Designing a nanobody against a Bacillus response regulator

The target is a two-component response regulator from Bacillus, possibly just one domain of it. The site is a surface of strands and loops, with several exposed tyrosines and an acidic loop.

Target sequence: MRPFREEDLQFLLYKIGKEQGEKAKSYLRKLPIESQEGIRYILPEDIVYVSKNKENKTVSIYTTNNQYISTYTLQELENKLNAYDFLRVHKSYLINMSYVKELKPYYNGTYNLYLDRYDEQPIPVSRNYVKRLRNNIEL

Starting binder, a 116-residue nanobody: EVQLVESGGGLVQAGGSLRLSCAASGSTVSGNEVGWYRQAPGKQRVVVASIPSKDNTIYSNSVKGRFTISRDNAKNTVYLQMNSLKPEDTAVYYCWLKRYPDDEYWGQGTQVTVSS

Backbone model:
């Protein structure tokens, strides 16, 4: 078990504030997407999934209404969105568990995941992620 | 081998229209995510329009209402209809296809130049 860090304290304080009222105004925690025209702020709950773009070393961030390109890595986004029900399901995909619609078996113990708003697009769930996904979303 | 070949670019005056075509081979456009990106001189390649699923189309704010992405599954072709063109639409336009699980393919690009 890793030692307690400053970020663990900040997360704990965030949870305490969330419980104690206007939920500490939540601070309207948003993901910044920087561009040449400025900074766009995206609510984590509006993000449905993120996919890696191998060639350009960018990610595509799919929201309920829009698509954004960013130089974040999936690892950076996984860390930034740690408190918001996101889960890595494949080396190339990070998903918002709040949008999981259906999980269908595929070959060799893998699964295809289908998300609300993008329910015609299968997202691969590799064998190593299936158990964690199910444990987080099933009653 | 998946190949994407764009056509339909060219020089057009502001206010005009162009239709870009992207003929795919080696993979179907049906059942895959497809889209158009563009790269203006000195700028990064950015998304213009995409079809991430057959019931969903996404447009960048700068082209909403002016551009329409579509596909013809029988011809295995993706289109970008560009209306009310502006000089800032000048760029190389690239067709893009993403195939399960995470393979992506790009065309060579077609130049669109919008003069005032």
């Amino acid at each position: 078990m890793r030692p307690f860090r400053e970020e663990d304290l900040q997360f704990l304080l965030y949870k305490i504030g969330k419980e104690q009222g206007e939920k500490a105004k939540s601070y309207l925690r948003k993901l910044p997407i920087e561009s040449q025209e400025g900074i766009r702020y995206i609510l984590p709950e509006d993000i449905v999934y993120v996919s890696k773009n191998k060639e350009n070393k960018t990610v595509s961030i799919y929201t309920t209404n829009n698509q954004y390109i960013s130089t974040y890595t999936l690892q950076e986004l996984e860390n930034k969105l740690n408190a918001y029900d996101f889960l890595r399901v494949h080396k190339s995909y990070l998903i918002n568990m709040s949008y999981v619609k259906e999980l269908k078996p595929y070959y060799n113990g893998t699964y295809n995941l289908y998300l609300d708003r993008y329910d015609e697009q299968p997202i691969p769930v590799s064998r190593n992620y299936v158990k964690r996904l199910r444990n987080n979303i099933e009653l | 081998e998946v190949q994407l070949v764009e056509s339909g670019g060219g020089l057009v005056q502001a206010g005009g229209s162009l239709r870009l075509s992207c003929a795919a081979s080696g993979s179907t456009v049906s059942g895959n995510e497809v889209g158009w990106y563009r790269q203006a001189p000195g700028k990064q390649r950015v998304v213009v329009a995409s079809i991430p699923s057959k019931d969903n189309t996404i447009y960048s704010n700068s082209v909403k209402g002016r551009f329409t992405i579509s596909r013809d599954n029988a011809k295995n072709t993706v289109y970008l209809q560009m209306n009310s063109l502006k000089p800032e639409d000048t760029a190389v336009y690239y067709c893009w296809l993403k195939r399960y699980p995470d393979d992506e393919y790009w065309g060579q690009g077609t130049q669109v130049t919008v003069s005032s």

Residues are numbered sequentially along each chain, not by an antibody scheme. All structures and binding effects here are computed, not measured. Each trial makes substitutions in the binder and compares the result with the reference, the best design so far.

1. Q: How is predicted binding affected by I58→F in CDR2?

A: Very negatively. Binder I58 rests against target N66, Q67 and Y118, but with phenylalanine the model cannot place the binder reliably. The rigid ring may be too bulky for a space that suits isoleucine.

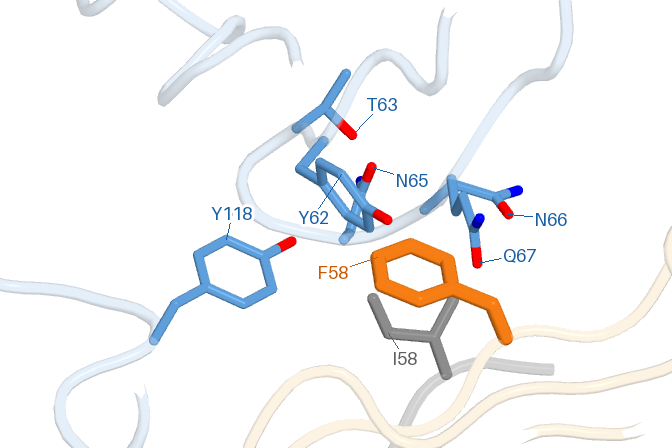
I58→F beside target N66, Q67 and Y118, with the old side chain gray, the new one orange and target residues blue. In every panel, a dashed line is a polar contact in that particular model; only those that persist from model to model count as bonds in the text.

2. Q: What change in predicted affinity results from P101→G in CDR3?

A: It falls sharply. Binder P101 lies against target P124, and its backbone hydrogen-bonds to target Y93. The variant has no convincing bound arrangement. Glycine removes the ring and frees the backbone, probably costing both packing and loop shape.

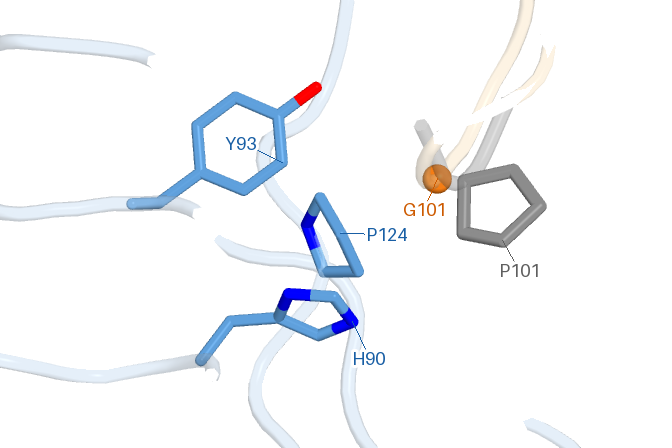
P101→G with target H90, Y93 and P124.

3. Q: Does P52→M + Y100→Q weaken the modelled interaction?

A: Yes, greatly, and the binder's position becomes uncertain. In CDR2, P52 touches target Y118. In CDR3, Y100 nestles among target Y106, N112, P122 and P124 and hydrogen-bonds to N112. Both rings give way to flexible chains, so either substitution could be responsible.

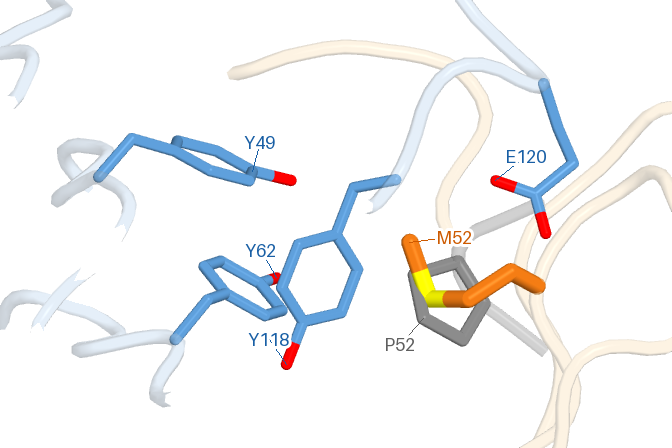
P52→M with target Y49, Y62, Y118 and E120.

4. Q: With S50→T + K54→N in CDR2, is the binder predicted to hold on any differently?

A: Yes, it loses some hold. T50 keeps serine's hydrogen bond to target Q67. Binder N54 trades lysine's contact with target E120 for packing on Y118 and a hydrogen bond to the R117 backbone, which binder N56 no longer makes. Binder S53 gains contact with target Q121, while binder V47 leaves Q67. Losing a positive charge beside the acidic loop may hurt, but neither substitution is tested alone.

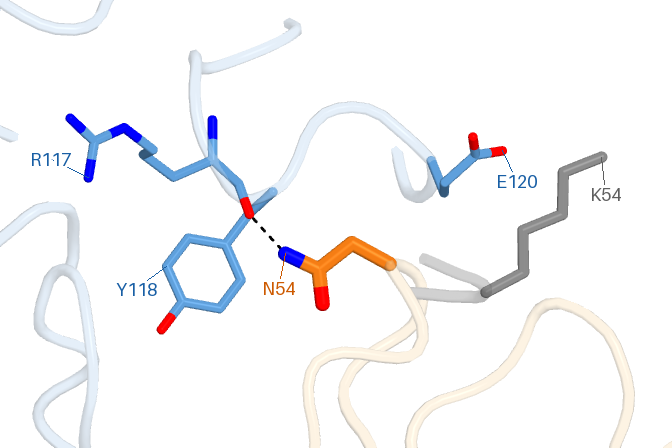
K54→N with target R117, Y118 and E120.

5. Q: True or false: K98→Y + Y100→F in CDR3 strengthens predicted binding.

A: False; it gets far weaker, and no dependable complex emerges. Binder K98 hydrogen-bonds to target S51 and the K52 backbone, which a bulky tyrosine may be unable to do. Phenylalanine keeps the ring at 100 but lacks a hydroxyl for bonding to target N112. The two effects cannot be separated.

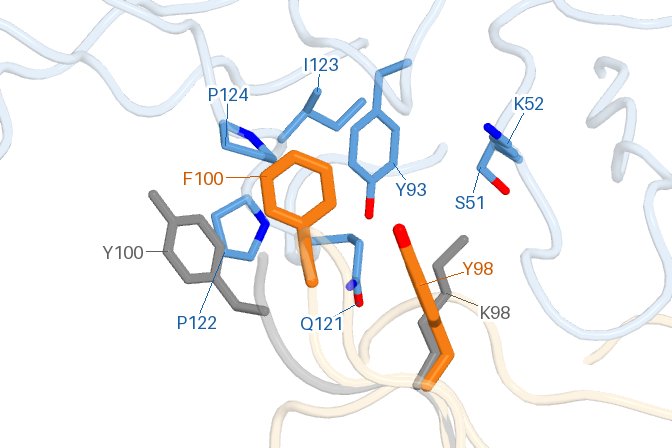
K98→Y + Y100→F laid onto the reference pose, with target S51, K52, Y93, P122 and P124.

6. Q: How is predicted binding affected by E33→Q in CDR1?

A: Positively, and this variant becomes the reference. Binder E33 touches and hydrogen-bonds to target Y62, whereas Q33 hydrogen-bonds to target Y49. Glutamine is similar in size but neutral, and can donate as well as accept hydrogen bonds. It may be easier to bury among tyrosines than a charged carboxylate.

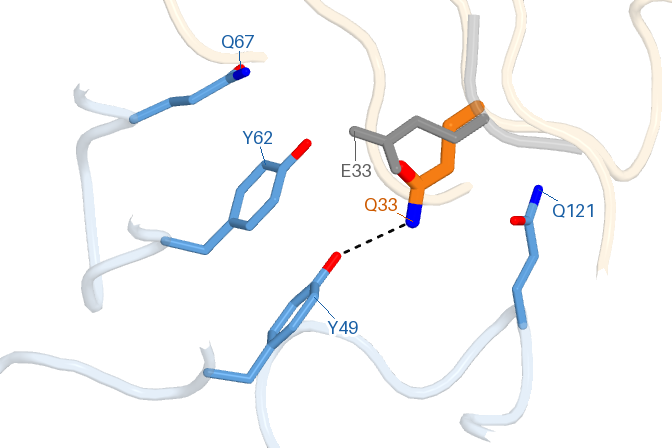
E33→Q with target Y49, Y62, Q67 and Q121.

7. Q: What happens to predicted affinity with I58→V?

A: It falls. Valine, one carbon shorter, still meets target N66 and Q67 but no longer reaches Y118. A new hydrogen bond from binder Q33 to target Y62 does not make up the difference. Taken with trial 1, this suggests a close size requirement at binder position 58.

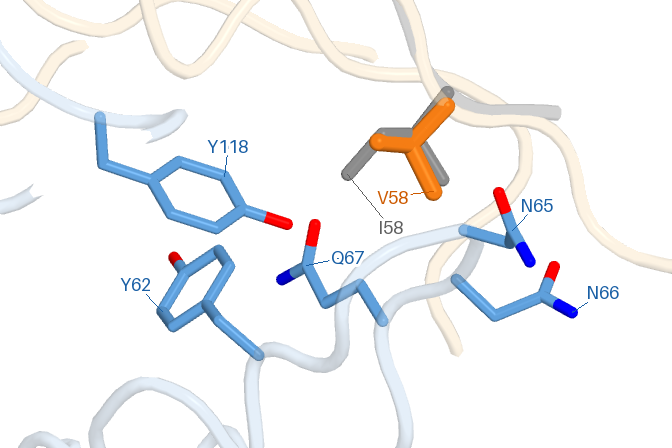
I58→V with target N66, Q67 and Y118.

8. Q: Does Y100→L weaken the modelled interaction?

A: Yes, severely; the model finds no trustworthy way to dock the variant. Leucine is hydrophobic, but it offers neither a flat ring to lay against target Y106, P122 and P124 nor a hydroxyl for N112. Nonpolar bulk alone appears insufficient here.

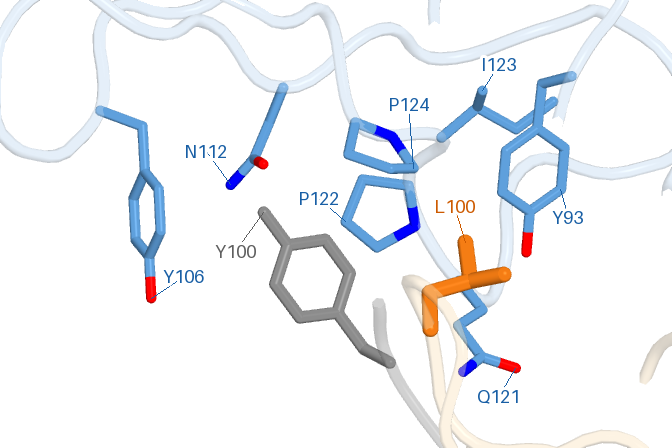
Y100→L with target Y106, N112, P122 and P124.

9. Q: If we swap in S53→G + N56→L in CDR2, does the predicted hold change?

A: Yes, it holds on better, and both substitutions join Q33 in the reference. Binder position 53 only grazes the target before and after. L56 replaces asparagine's hydrogen bond to the target R117 backbone with packing against R117 and Y118. Binder P52 and K54 gain backbone hydrogen bonds to target E120 and D119, respectively, and binder Q33 now touches target Q121. Leucine's nonpolar surface and glycine's flexibility may help the loop settle, though the credit belongs to the pair.

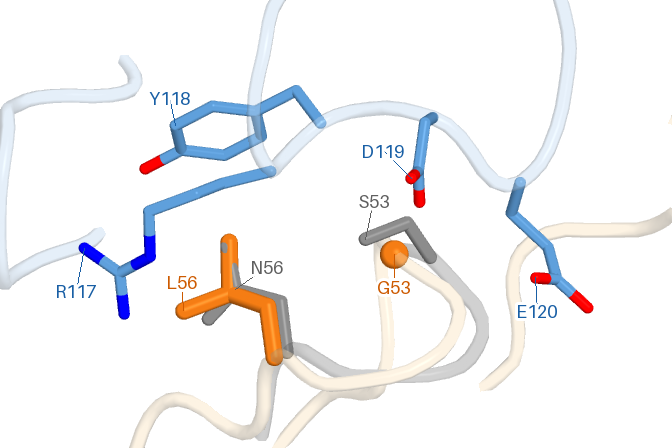
S53→G + N56→L with target R117, Y118, D119 and E120.

10. Q: True or false: N32→H + E104→Y strengthens predicted binding.

A: False; it is much weaker, with no clear placement on the target. In CDR1, N32 only brushes target E120 and Q121. In CDR3, E104 lies against target N53 and hydrogen-bonds to the target K54 backbone. Tyrosine may disrupt that polar contact, but the histidine could also contribute.

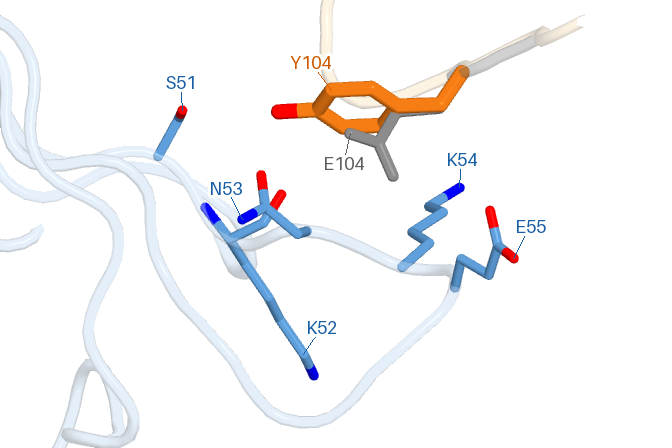
E104→Y laid onto the reference pose, with target K52, N53, K54 and E55.

11. Q: How is predicted binding affected by G31→R in CDR1?

A: Negatively. The backbone of binder G31 hydrogen-bonds to target E120, while arginine makes no lasting target contact despite its complementary charge. Binder P52 gains contact with target Y62, but the backbone hydrogen bonds from binder P52 and K54 to target E120 and D119 disappear. A large side chain here may unsettle how both CDRs meet the acidic loop.

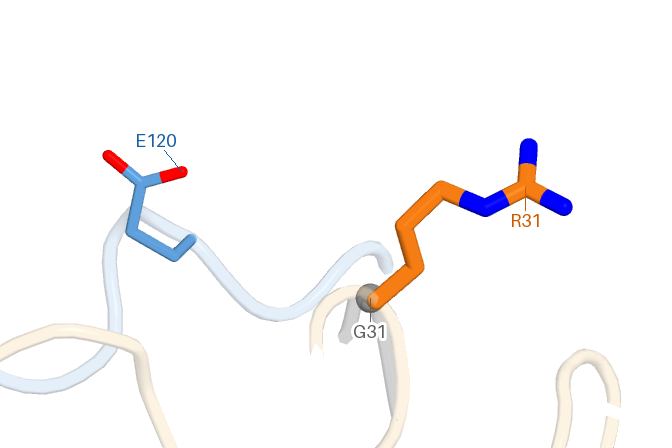
G31→R with target E120.

12. Q: How does predicted affinity change with Y100→H?

A: It falls steeply, leaving the bound arrangement unresolved. Binder Y100 now has a backbone hydrogen bond to target Q121 on top of its earlier contacts. Histidine is aromatic and can hydrogen-bond, but is smaller and more polar. Together with the other replacements, this suggests the pocket needs tyrosine's combination of ring size and hydroxyl reach.

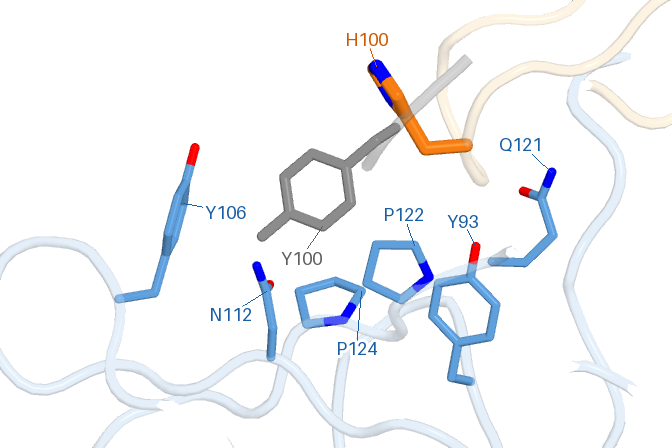
Y100→H with target Y106, N112, Q121, P122 and P124.

13. Q: Does S50→G + P52→I in CDR2 weaken the modelled interaction?

A: Yes, by a wide margin. G50 loses serine's hydrogen bond to target Q67. I52 keeps contact with target Y118 and adds Y62, but loses the backbone hydrogen bond to E120. Binder Q33, K54 and L56 also give up contacts with target Q121, D119 and R117, respectively. The loop probably sits differently, though neither substitution can be singled out.

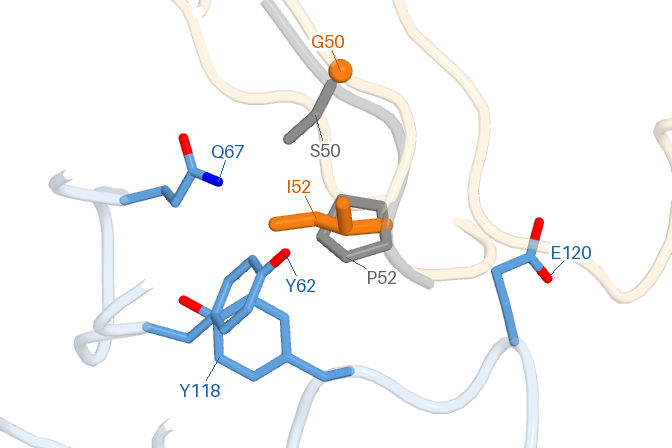
S50→G + P52→I with target Y62, Q67, Y118 and E120.

14. Q: With S50→Y + P52→F, is the binder expected to hold on any differently?

A: Yes, far more weakly, and the model cannot settle on a complex. Two large rings replace compact residues that meet target Q67, Y118 and E120. Crowding is plausible, as is losing proline's restraint on the loop.

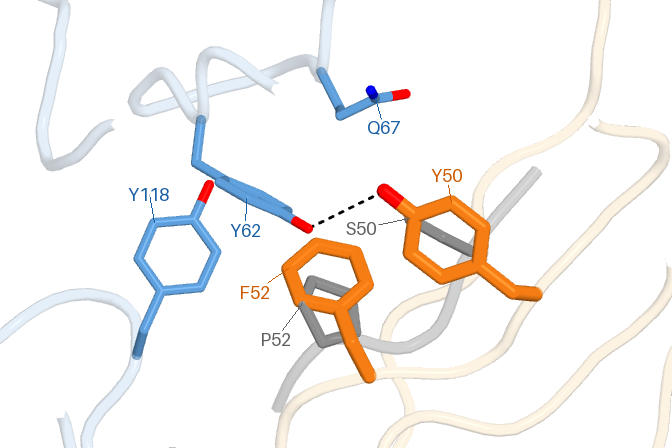
S50→Y + P52→F with target Y62, Q67 and Y118.

15. Q: True or false: E104→K in CDR3 strengthens predicted binding.

A: False; it weakens drastically, and no credible binding mode remains. Lysine cannot accept a hydrogen bond from the target K54 backbone as glutamate can, and it brings positive charge near target K52 and K54. Losing the carboxylate could explain both this result and trial 10.

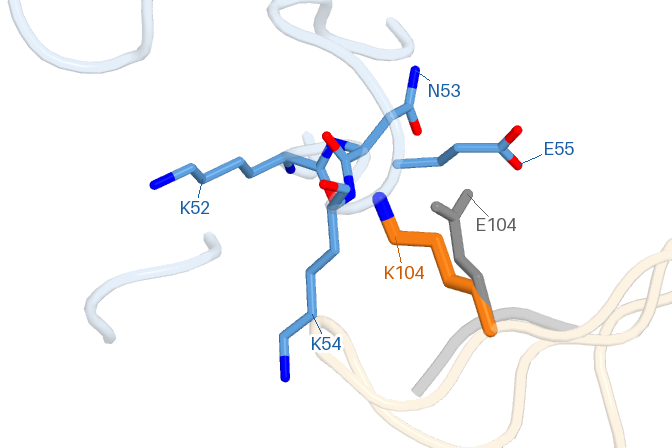
E104→K laid onto the reference pose, with target K52, N53, K54 and E55.

The best design overall comes from trial 9 and carries E33→Q + S53→G + N56→L. It is predicted to bind far better than the start, with a confidently modelled interface.

Final sequence: EVQLVESGGGLVQAGGSLRLSCAASGSTVSGNQVGWYRQAPGKQRVVVASIPGKDLTIYSNSVKGRFTISRDNAKNTVYLQMNSLKPEDTAVYYCWLKRYPDDEYWGQGTQVTVSS

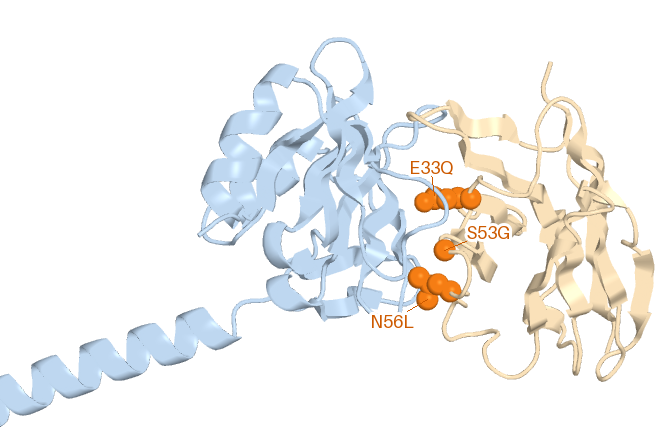
The whole final complex, with the target pale blue, the binder pale orange and side chains that differ from the start as orange spheres.

So what does this target want? In CDR3, the predictions favor tyrosine at 100, among target Y106, N112, P122 and P124, and proline at 101, against target Y93 and P124. They also favor an acidic edge: binder E104 bonds to the target K54 backbone, while the untested D102 and D103 form salt bridges with that lysine. Binder K98 bonds to target S51, though it is never changed alone.

In CDR2, they favor isoleucine at 58, reaching target N66, Q67 and Y118, and the pairing of G53 with L56, which packs on target R117 and Y118. Binder S50, P52 and K54 seem worth keeping for their hydrogen bonds to target Q67, E120 and D119, although the evidence comes only from double substitutions. In CDR1, they favor glycine at 31 and neutral glutamine at 33, beside target Y49.

The predictions argue against replacing binder Y100, loosening P101, resizing I58, putting large rings at 50 and 52 together, or placing positive charge at 31 or 104.